# Nanobody designs against a bacterial corrinoid adenosyltransferase

Target sequence: MKIYTKTGDAGETGFYGGQRAPKDHIRIVAYGEVDELNSVLGVARAEGLPAPIEAILLAAQHDLFCVGAELASPPPQKREMDLIGPDRFTALEDAIDQLEADLPPLRQFILPAGARTSAMLHLARSICRRAERSVVTLMHAETLREEPLIYLNRLGDLLFVCARAANAAAGMEDEPWQKPER

Starting nanobody, numbered sequentially along the chain: QVQLVESGGGLVQAGDSLRLACAASGITLSYYAMGWFRQAPGKEREYIARIGYRKGPTYYADSVKGRYTISRDNAKNTAYLQMNSLKPEDTANYYCAAQYSDSFWEGPMEFYYWGQGTQVTVSS

The predicted pose of the binder on its target:
């Protein structure tokens, strides 16, 4: 397993190879990453998704607009921008459980590939993880509610399951990763 | 803002037990998977244990399986590592870390919050 640690383990605010970035630059990056994620969900929907996945992504796009609005609000943030709460995490978790009910349990890592829709959902997942990391960076530099980060974390998990469900809907199996021999 | 603080390390004899604690502030651990790592002098950091927060599996490295138990107490916002039957080879600096994803089979593990470490020394 690959383990990552950032150069700023001792509390240094790092961005782009250890150079310090202005706080407003870090905030703009985080907002932009969430905006890009929302756009990729739109791309995935444009391909024509199975109905349950389509409904999930539509709801996520509305939620991501709320996440983006909160991130775009410089401190001190007002409570009126607290647009995402635990009910939205629960909704993502319920969607994961619903989709997984019809999927075989995994016993190994899988390649992010398969049907066109599955590949796009895996791309969205990776972009979601990048947006998540950018929010972590912002939280190290500023006081921010935990809820945007928890939401993005759950959405990444959901997009992984959506990609698997899209393969299943297309009659395709997930392709296992083949670990190199020692 | 976010802090993970390890405690419970120390000097012990081979065969002894220790319990490490990882107290978190600035995040709510019930939303995160937790991991334990160790690093002996001159060696690479070793990933030794993981506990999920929902459906993610518990993981142990072969080097500690059967001797170590990871657990969590969400009410105390704390993760634990129970270490039994300690060997001199277990001597290391021990770190806890928090991870976002419960999707173990998704791919490489990324931990964004790390503790400062607690030293465990096992004398023969």

All structures and outcomes below were predicted by computer, and none was tested in an experiment.

## Tyrosine 112 to lysine

Replacing tyrosine 112 with lysine in CDR3 gave a large predicted loss, and the starting nanobody remained the template. Tyr112 had rested against the target's Arg133 and Val136, whereas the lysine design could not be placed reliably on the target. Lysine probably suited this spot poorly because it removed a broad ring and brought positive charge near an arginine.

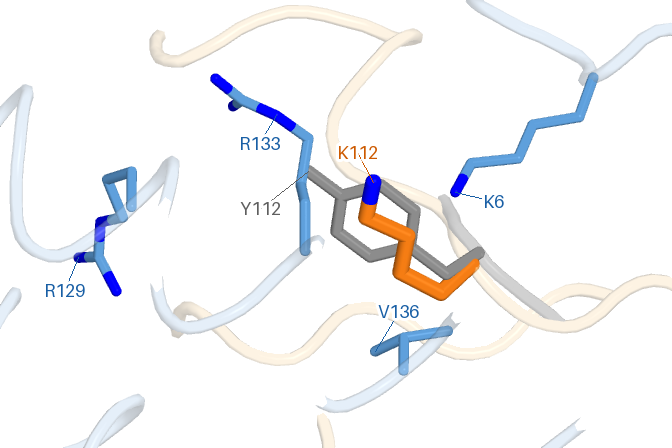
Tyrosine 112 (gray) to lysine (orange), overlaid on the earlier pose, with target Lys6, Arg129, Arg133 and Val136 in blue. Each close-up shows one of several predicted models, with close polar atoms joined by dashes; the text follows the consensus of the predictions, so the two can differ.

## Tryptophan 105 to leucine and methionine 109 to phenylalanine

These CDR3 replacements, tryptophan 105 to leucine and methionine 109 to phenylalanine, produced a predicted loss and were dropped. Trp105 had lain along the target loop from Leu106 to Phe109, hydrogen bonding to the backbone of Leu106. The smaller leucine gave up that bond and the contact with target Gln108. The binder's Met109 had only grazed target Ile3 and Tyr4, and phenylalanine found no stable partner. Reduced coverage of the loop was a plausible cause, although the replacements were not separated.

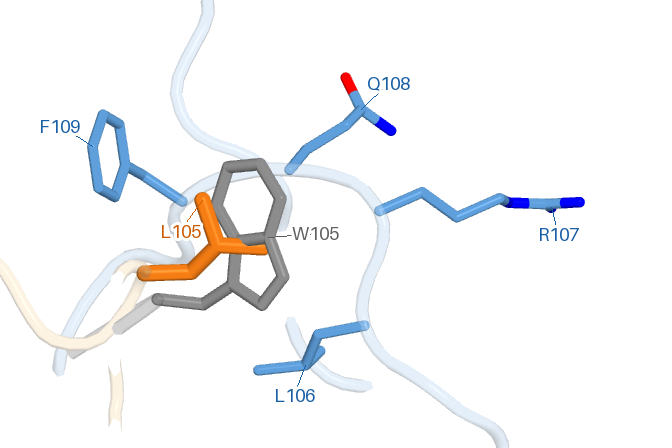
Tryptophan 105 to leucine, with target Leu106, Arg107, Gln108 and Phe109.

## Tryptophan 105 to glutamate

Changing tryptophan 105 to glutamate led to a predicted loss, so the template stood. Glutamate reached only Leu106 and Gln108 of the target loop and formed no salt bridge with its Arg107. As in the leucine design, binder Ser103 lost its hydrogen bond to target Asp157. The loop appeared to favor a flat ring over a negative charge.

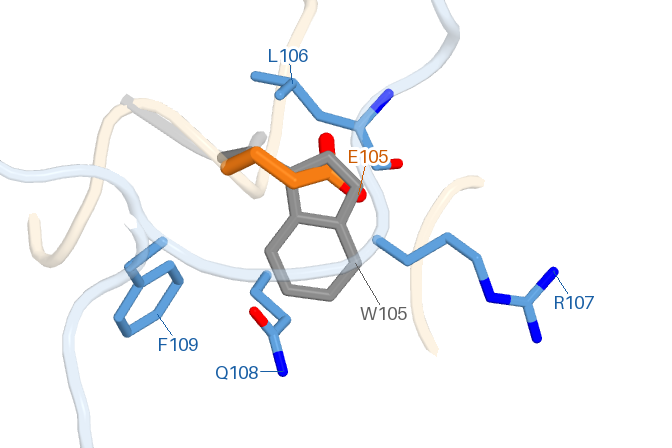
Tryptophan 105 to glutamate beside the target loop from Leu106 to Phe109.

## Tryptophan 105 to tyrosine and glycine 107 to tyrosine

Together, tryptophan 105 to tyrosine and glycine 107 to tyrosine brought a large predicted gain, and this design became the template. Tyr105 covered the same target loop as tryptophan, with a hydrogen bond to the backbone of Arg107 instead of Leu106. Where glycine had scarcely reached target Phe109, Tyr107 now packed against it. Binder Tyr100 also gained contacts with target Arg129 and Arg133.

Additional aromatic packing may have explained the gain, but neither replacement could be credited alone. Ser103 again lost its bond to target Asp157, suggesting that this bond was dispensable.

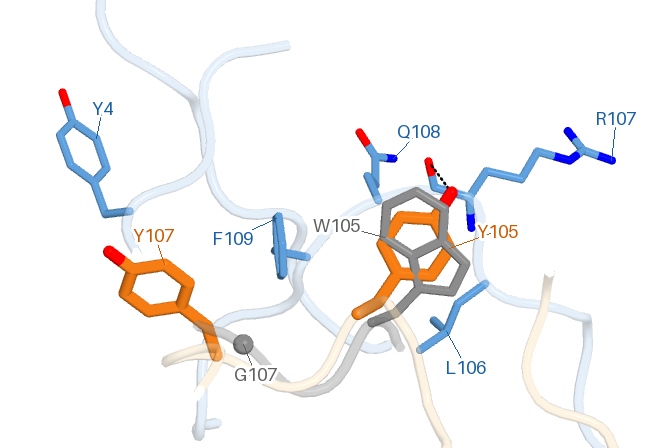
Tryptophan 105 and glycine 107 to tyrosines, with target Tyr4 and Leu106 to Phe109.

## Tyrosine 31 to isoleucine and glutamate 106 to isoleucine

Tyrosine 31 to isoleucine in CDR1, combined with glutamate 106 to isoleucine in CDR3, caused a large predicted loss and was not kept. Tyr31 had packed against target Phe89, Ile150 and Arg154, but isoleucine met only Leu149. Ile106 retained packing with target Arg125 and Phe160 but could not reproduce glutamate's salt bridges to Arg125 and Arg129. The pose shifted, and CDR1 lost hydrogen bonds to target Glu146. Either replacement could have been responsible.

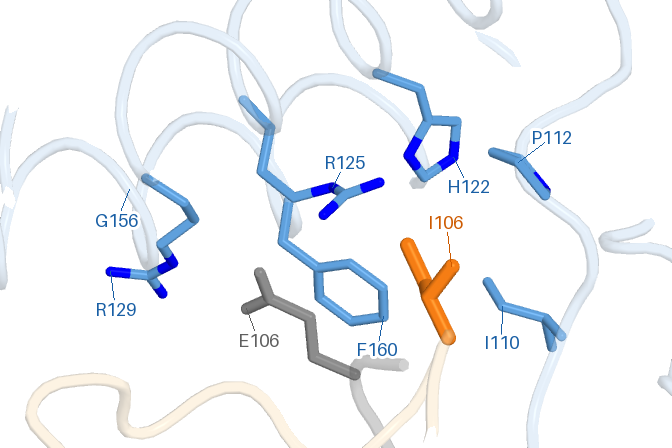
Glutamate 106 to isoleucine, with target residues including Pro112, Arg125, Arg129 and Phe160.

## Tyrosine 105 to phenylalanine

With tyrosine 105 changed to phenylalanine, the prediction was essentially unchanged, and the template kept tyrosine. Removing the hydroxyl eliminated the hydrogen bond to the target's Arg107 backbone while preserving packing along the loop. This comparison suggested that the ring mattered more than the bond.

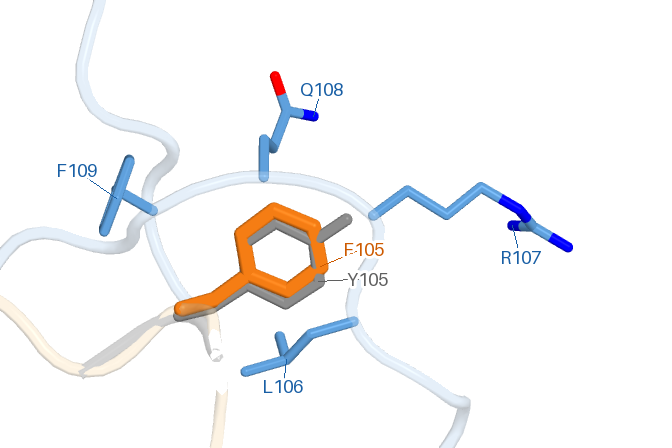
Tyrosine 105 to phenylalanine against target Leu106, Arg107, Gln108 and Phe109.

## Lysine 55 to arginine

In CDR2, lysine 55 to arginine made no appreciable predicted difference and was not adopted. Lysine had formed a salt bridge with target Asp97, while arginine paired with Glu100, as did the neighboring binder Arg54. These acidic residues lay about one helical turn apart and apparently accommodated either positive side chain.

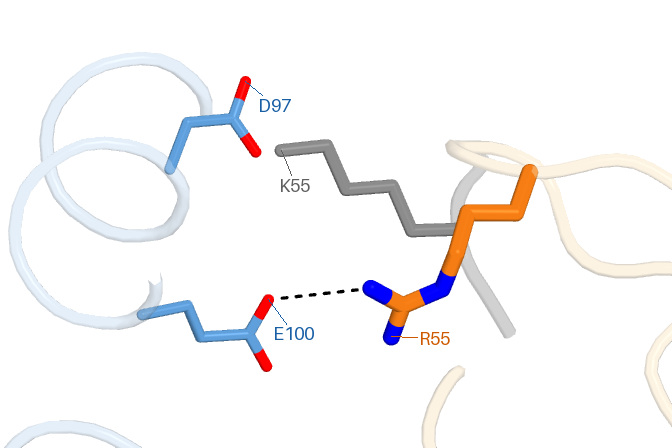
Lysine 55 to arginine, with target Asp97 and Glu100.

## Aspartate 102 to glycine and phenylalanine 111 to tyrosine

The CDR3 pair of aspartate 102 to glycine and phenylalanine 111 to tyrosine gave a large predicted loss, leaving the template in place. Asp102 had made a backbone hydrogen bond with target Asp157, and Phe111 had no persistent target contact. The new design had no dependable pose. Glycine may have loosened the loop, or the added hydroxyl may have disturbed its internal packing, but the contacts could not decide this.

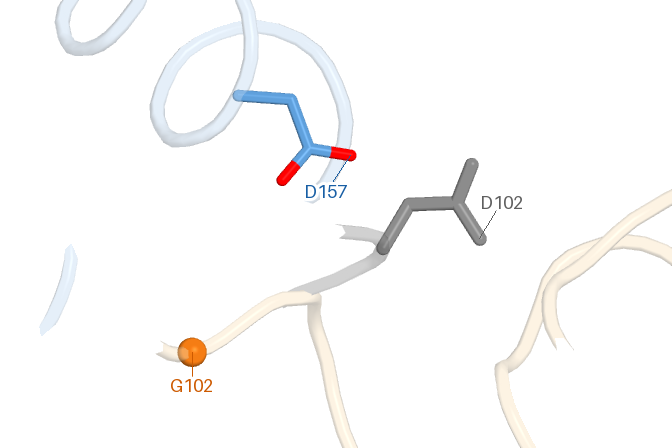
Aspartate 102 to glycine, overlaid on the earlier pose, with target Asp157.

## Methionine 109 to alanine

Shortening CDR3 methionine 109 to alanine resulted in a predicted loss, so methionine stayed. In this template it packed against the target's Phe109, which alanine did not reach. Methionine's long, flexible side chain probably helped Tyr105 and Tyr107 enclose that target ring.

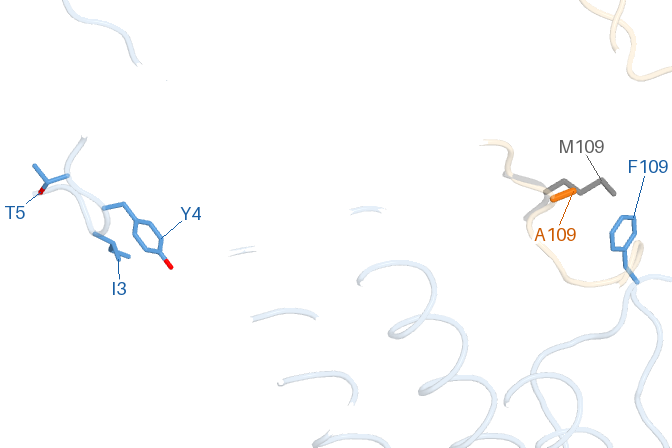
Methionine 109 to alanine, with target Ile3, Tyr4, Thr5 and Phe109.

## Tyrosine 53 to isoleucine and aspartate 102 to proline

Tyrosine 53 to isoleucine in CDR2 and aspartate 102 to proline in CDR3 together produced a large predicted loss and were discarded. Tyr53 had packed against target Arg154, and both original residues had hydrogen bonded to target Asp157. No reliable pose emerged afterward. Isoleucine lacks a hydroxyl and proline lacks a backbone NH, so both may have removed donors for Asp157, though their separate effects were unknown.

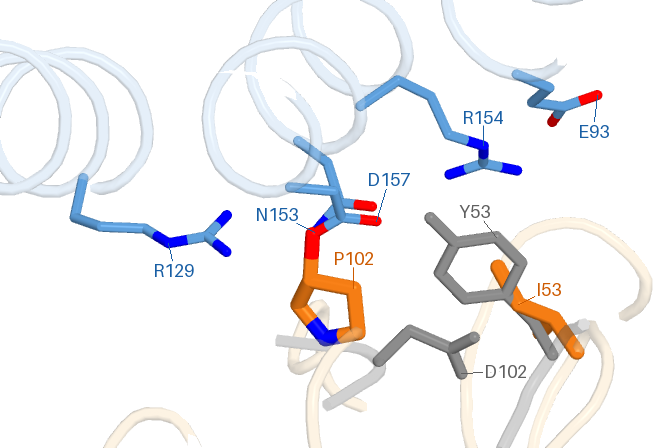
Tyrosine 53 to isoleucine and aspartate 102 to proline, with target residues including Arg154 and Asp157.

## Serine 101 to glutamate

A large predicted loss followed the CDR3 replacement of serine 101 with glutamate, and the template was retained. Serine had only brushed target Arg129 and Asp157. Glutamate gained a salt bridge to Arg129, while binder Tyr100 lost its packing with target Arg133. Extra bulk and negative charge near Asp157 may have outweighed the new attraction, illustrating why a salt bridge has to be judged with its surroundings.

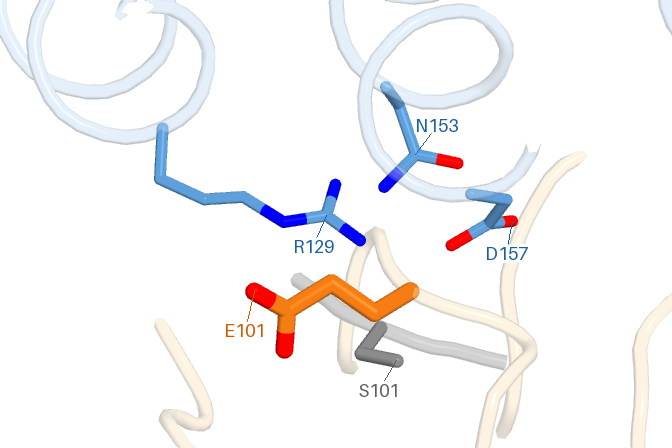
Serine 101 to glutamate, with target Arg129, Asn153 and Asp157.

## Tyrosine 113 to leucine

At the end of CDR3, tyrosine 113 to leucine yielded a predicted gain and was carried into the template. Tyrosine had packed against target Val136, His140 and Leu149, whereas leucine only skimmed His140. Elsewhere, binder Tyr32 gained contact with target Asn153, Tyr100 packed against target Arg129, and Arg54 hydrogen bonded to the backbone of target Glu93. The local contacts did not explain the gain, but a smaller side chain may have let the other loops settle more closely.

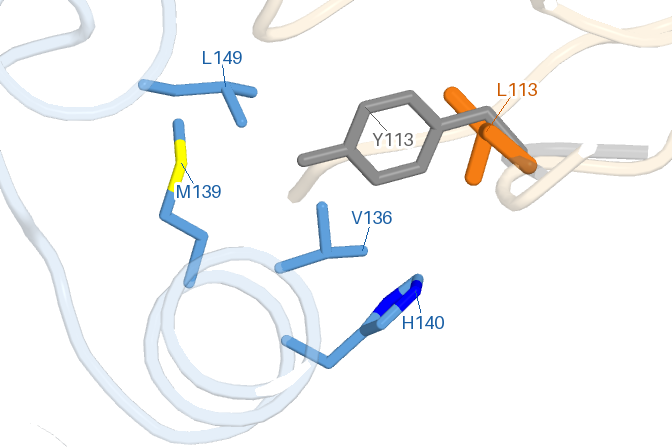
Tyrosine 113 to leucine, with target Val136, Met139, His140 and Leu149.

## Tyrosine 32 to isoleucine and serine 101 to valine

Combining tyrosine 32 to isoleucine in CDR1 with serine 101 to valine in CDR3 gave a large predicted loss, and neither was kept. Tyr32 had hydrogen bonded to target Glu146 and packed against Glu146, Leu149 and Asn153. Isoleucine held none of these contacts. Val101 pressed against target Arg129, while binder Tyr100 moved toward target Val136 and Leu149. Both the missing tyrosine and crowding at position 101 were plausible causes.

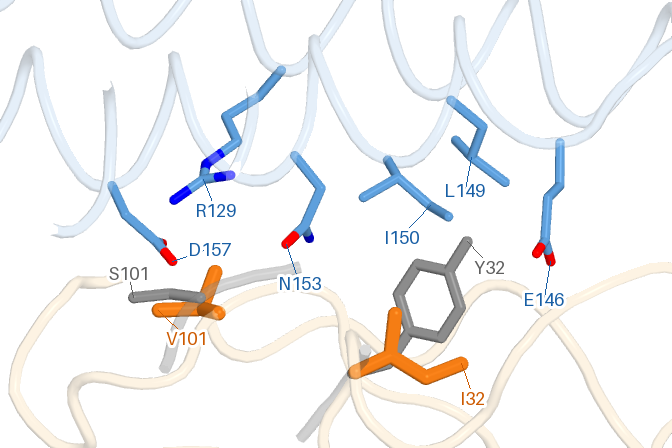
Tyrosine 32 to isoleucine and serine 101 to valine, with target residues including Arg129, Glu146, Leu149 and Asn153.

## Tyrosine 31 to tryptophan and leucine 113 to tyrosine

Tyrosine 31 to tryptophan, paired with leucine 113 to tyrosine, led to a large predicted loss, so the template did not change. Trp31 preserved packing with target Phe89, Ile150 and Arg154, and the backbone bond to Arg154. Tyr113 recovered its earlier contacts, while binder Val2 lost contact with target Met139. Undoing the favorable leucine probably contributed. Tryptophan's bulk may have added a cost, though its own contacts showed none.

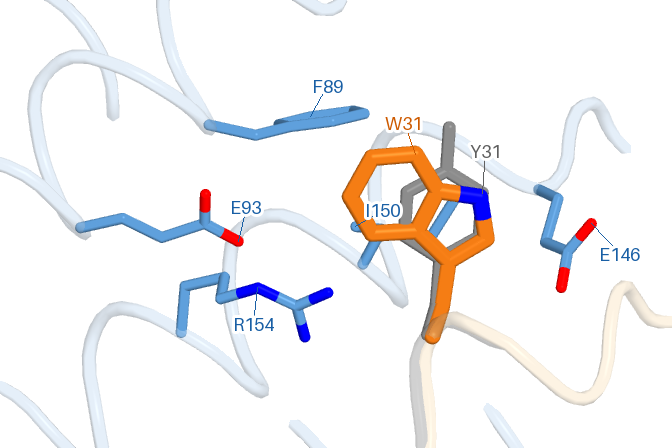
Tyrosine 31 to tryptophan, with target Phe89, Glu93, Glu146, Ile150 and Arg154.

## Glutamate 106 to serine

Replacing glutamate 106 with serine in CDR3 brought a large predicted loss, and glutamate was retained. It had formed salt bridges with target Arg125 and Arg129 and packed against Phe160, whereas serine hardly reached Arg125. Glutamate's length and charge apparently outweighed any repulsion from nearby target Asp157, a reading consistent with the earlier Ile106 design.

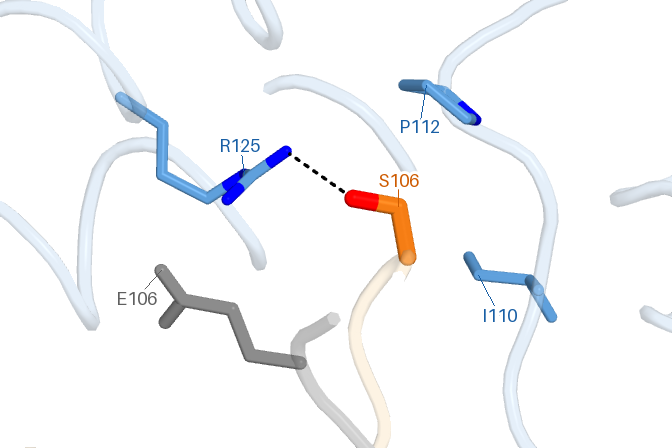
Glutamate 106 to serine, with the old binder overlaid on the new pose and target Ile110, Pro112 and Arg125 shown.

## The final design and the target's preferences

The best design carried tryptophan 105 to tyrosine, glycine 107 to tyrosine and tyrosine 113 to leucine. It represented a large predicted gain over the start, with a confidently modelled interface.

Final sequence: QVQLVESGGGLVQAGDSLRLACAASGITLSYYAMGWFRQAPGKEREYIARIGYRKGPTYYADSVKGRYTISRDNAKNTAYLQMNSLKPEDTANYYCAAQYSDSFYEYPMEFYLWGQGTQVTVSS

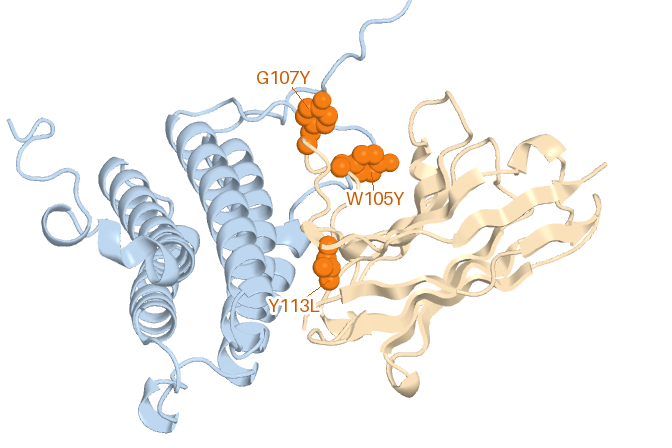
The final complex, with the target in pale blue, the binder in pale orange and the replaced side chains as orange spheres.

The predictions favored aromatic coverage of the target loop from Leu106 to Phe109, using tyrosine or phenylalanine at binder position 105, alongside Tyr107 and Met109. They also favored complementary charge, with binder Glu106 facing target Arg125 and Arg129, and lysine or arginine at position 55 facing target Asp97 or Glu100.

On the target's helices, the best design kept Tyr112 against Val136 and Tyr100 against Arg129, Glu132 and Arg133. Its Tyr31, Tyr32, Tyr53 and Asp102 engaged the target stretch from Glu146 to Asp157, although these were only ever replaced in paired changes.

The predictions preferred a small serine at binder position 101 and leucine over tyrosine at 113. They argued against lysine at 112, glutamate at 101 or 105, and shortening the side chain at 106 or 109.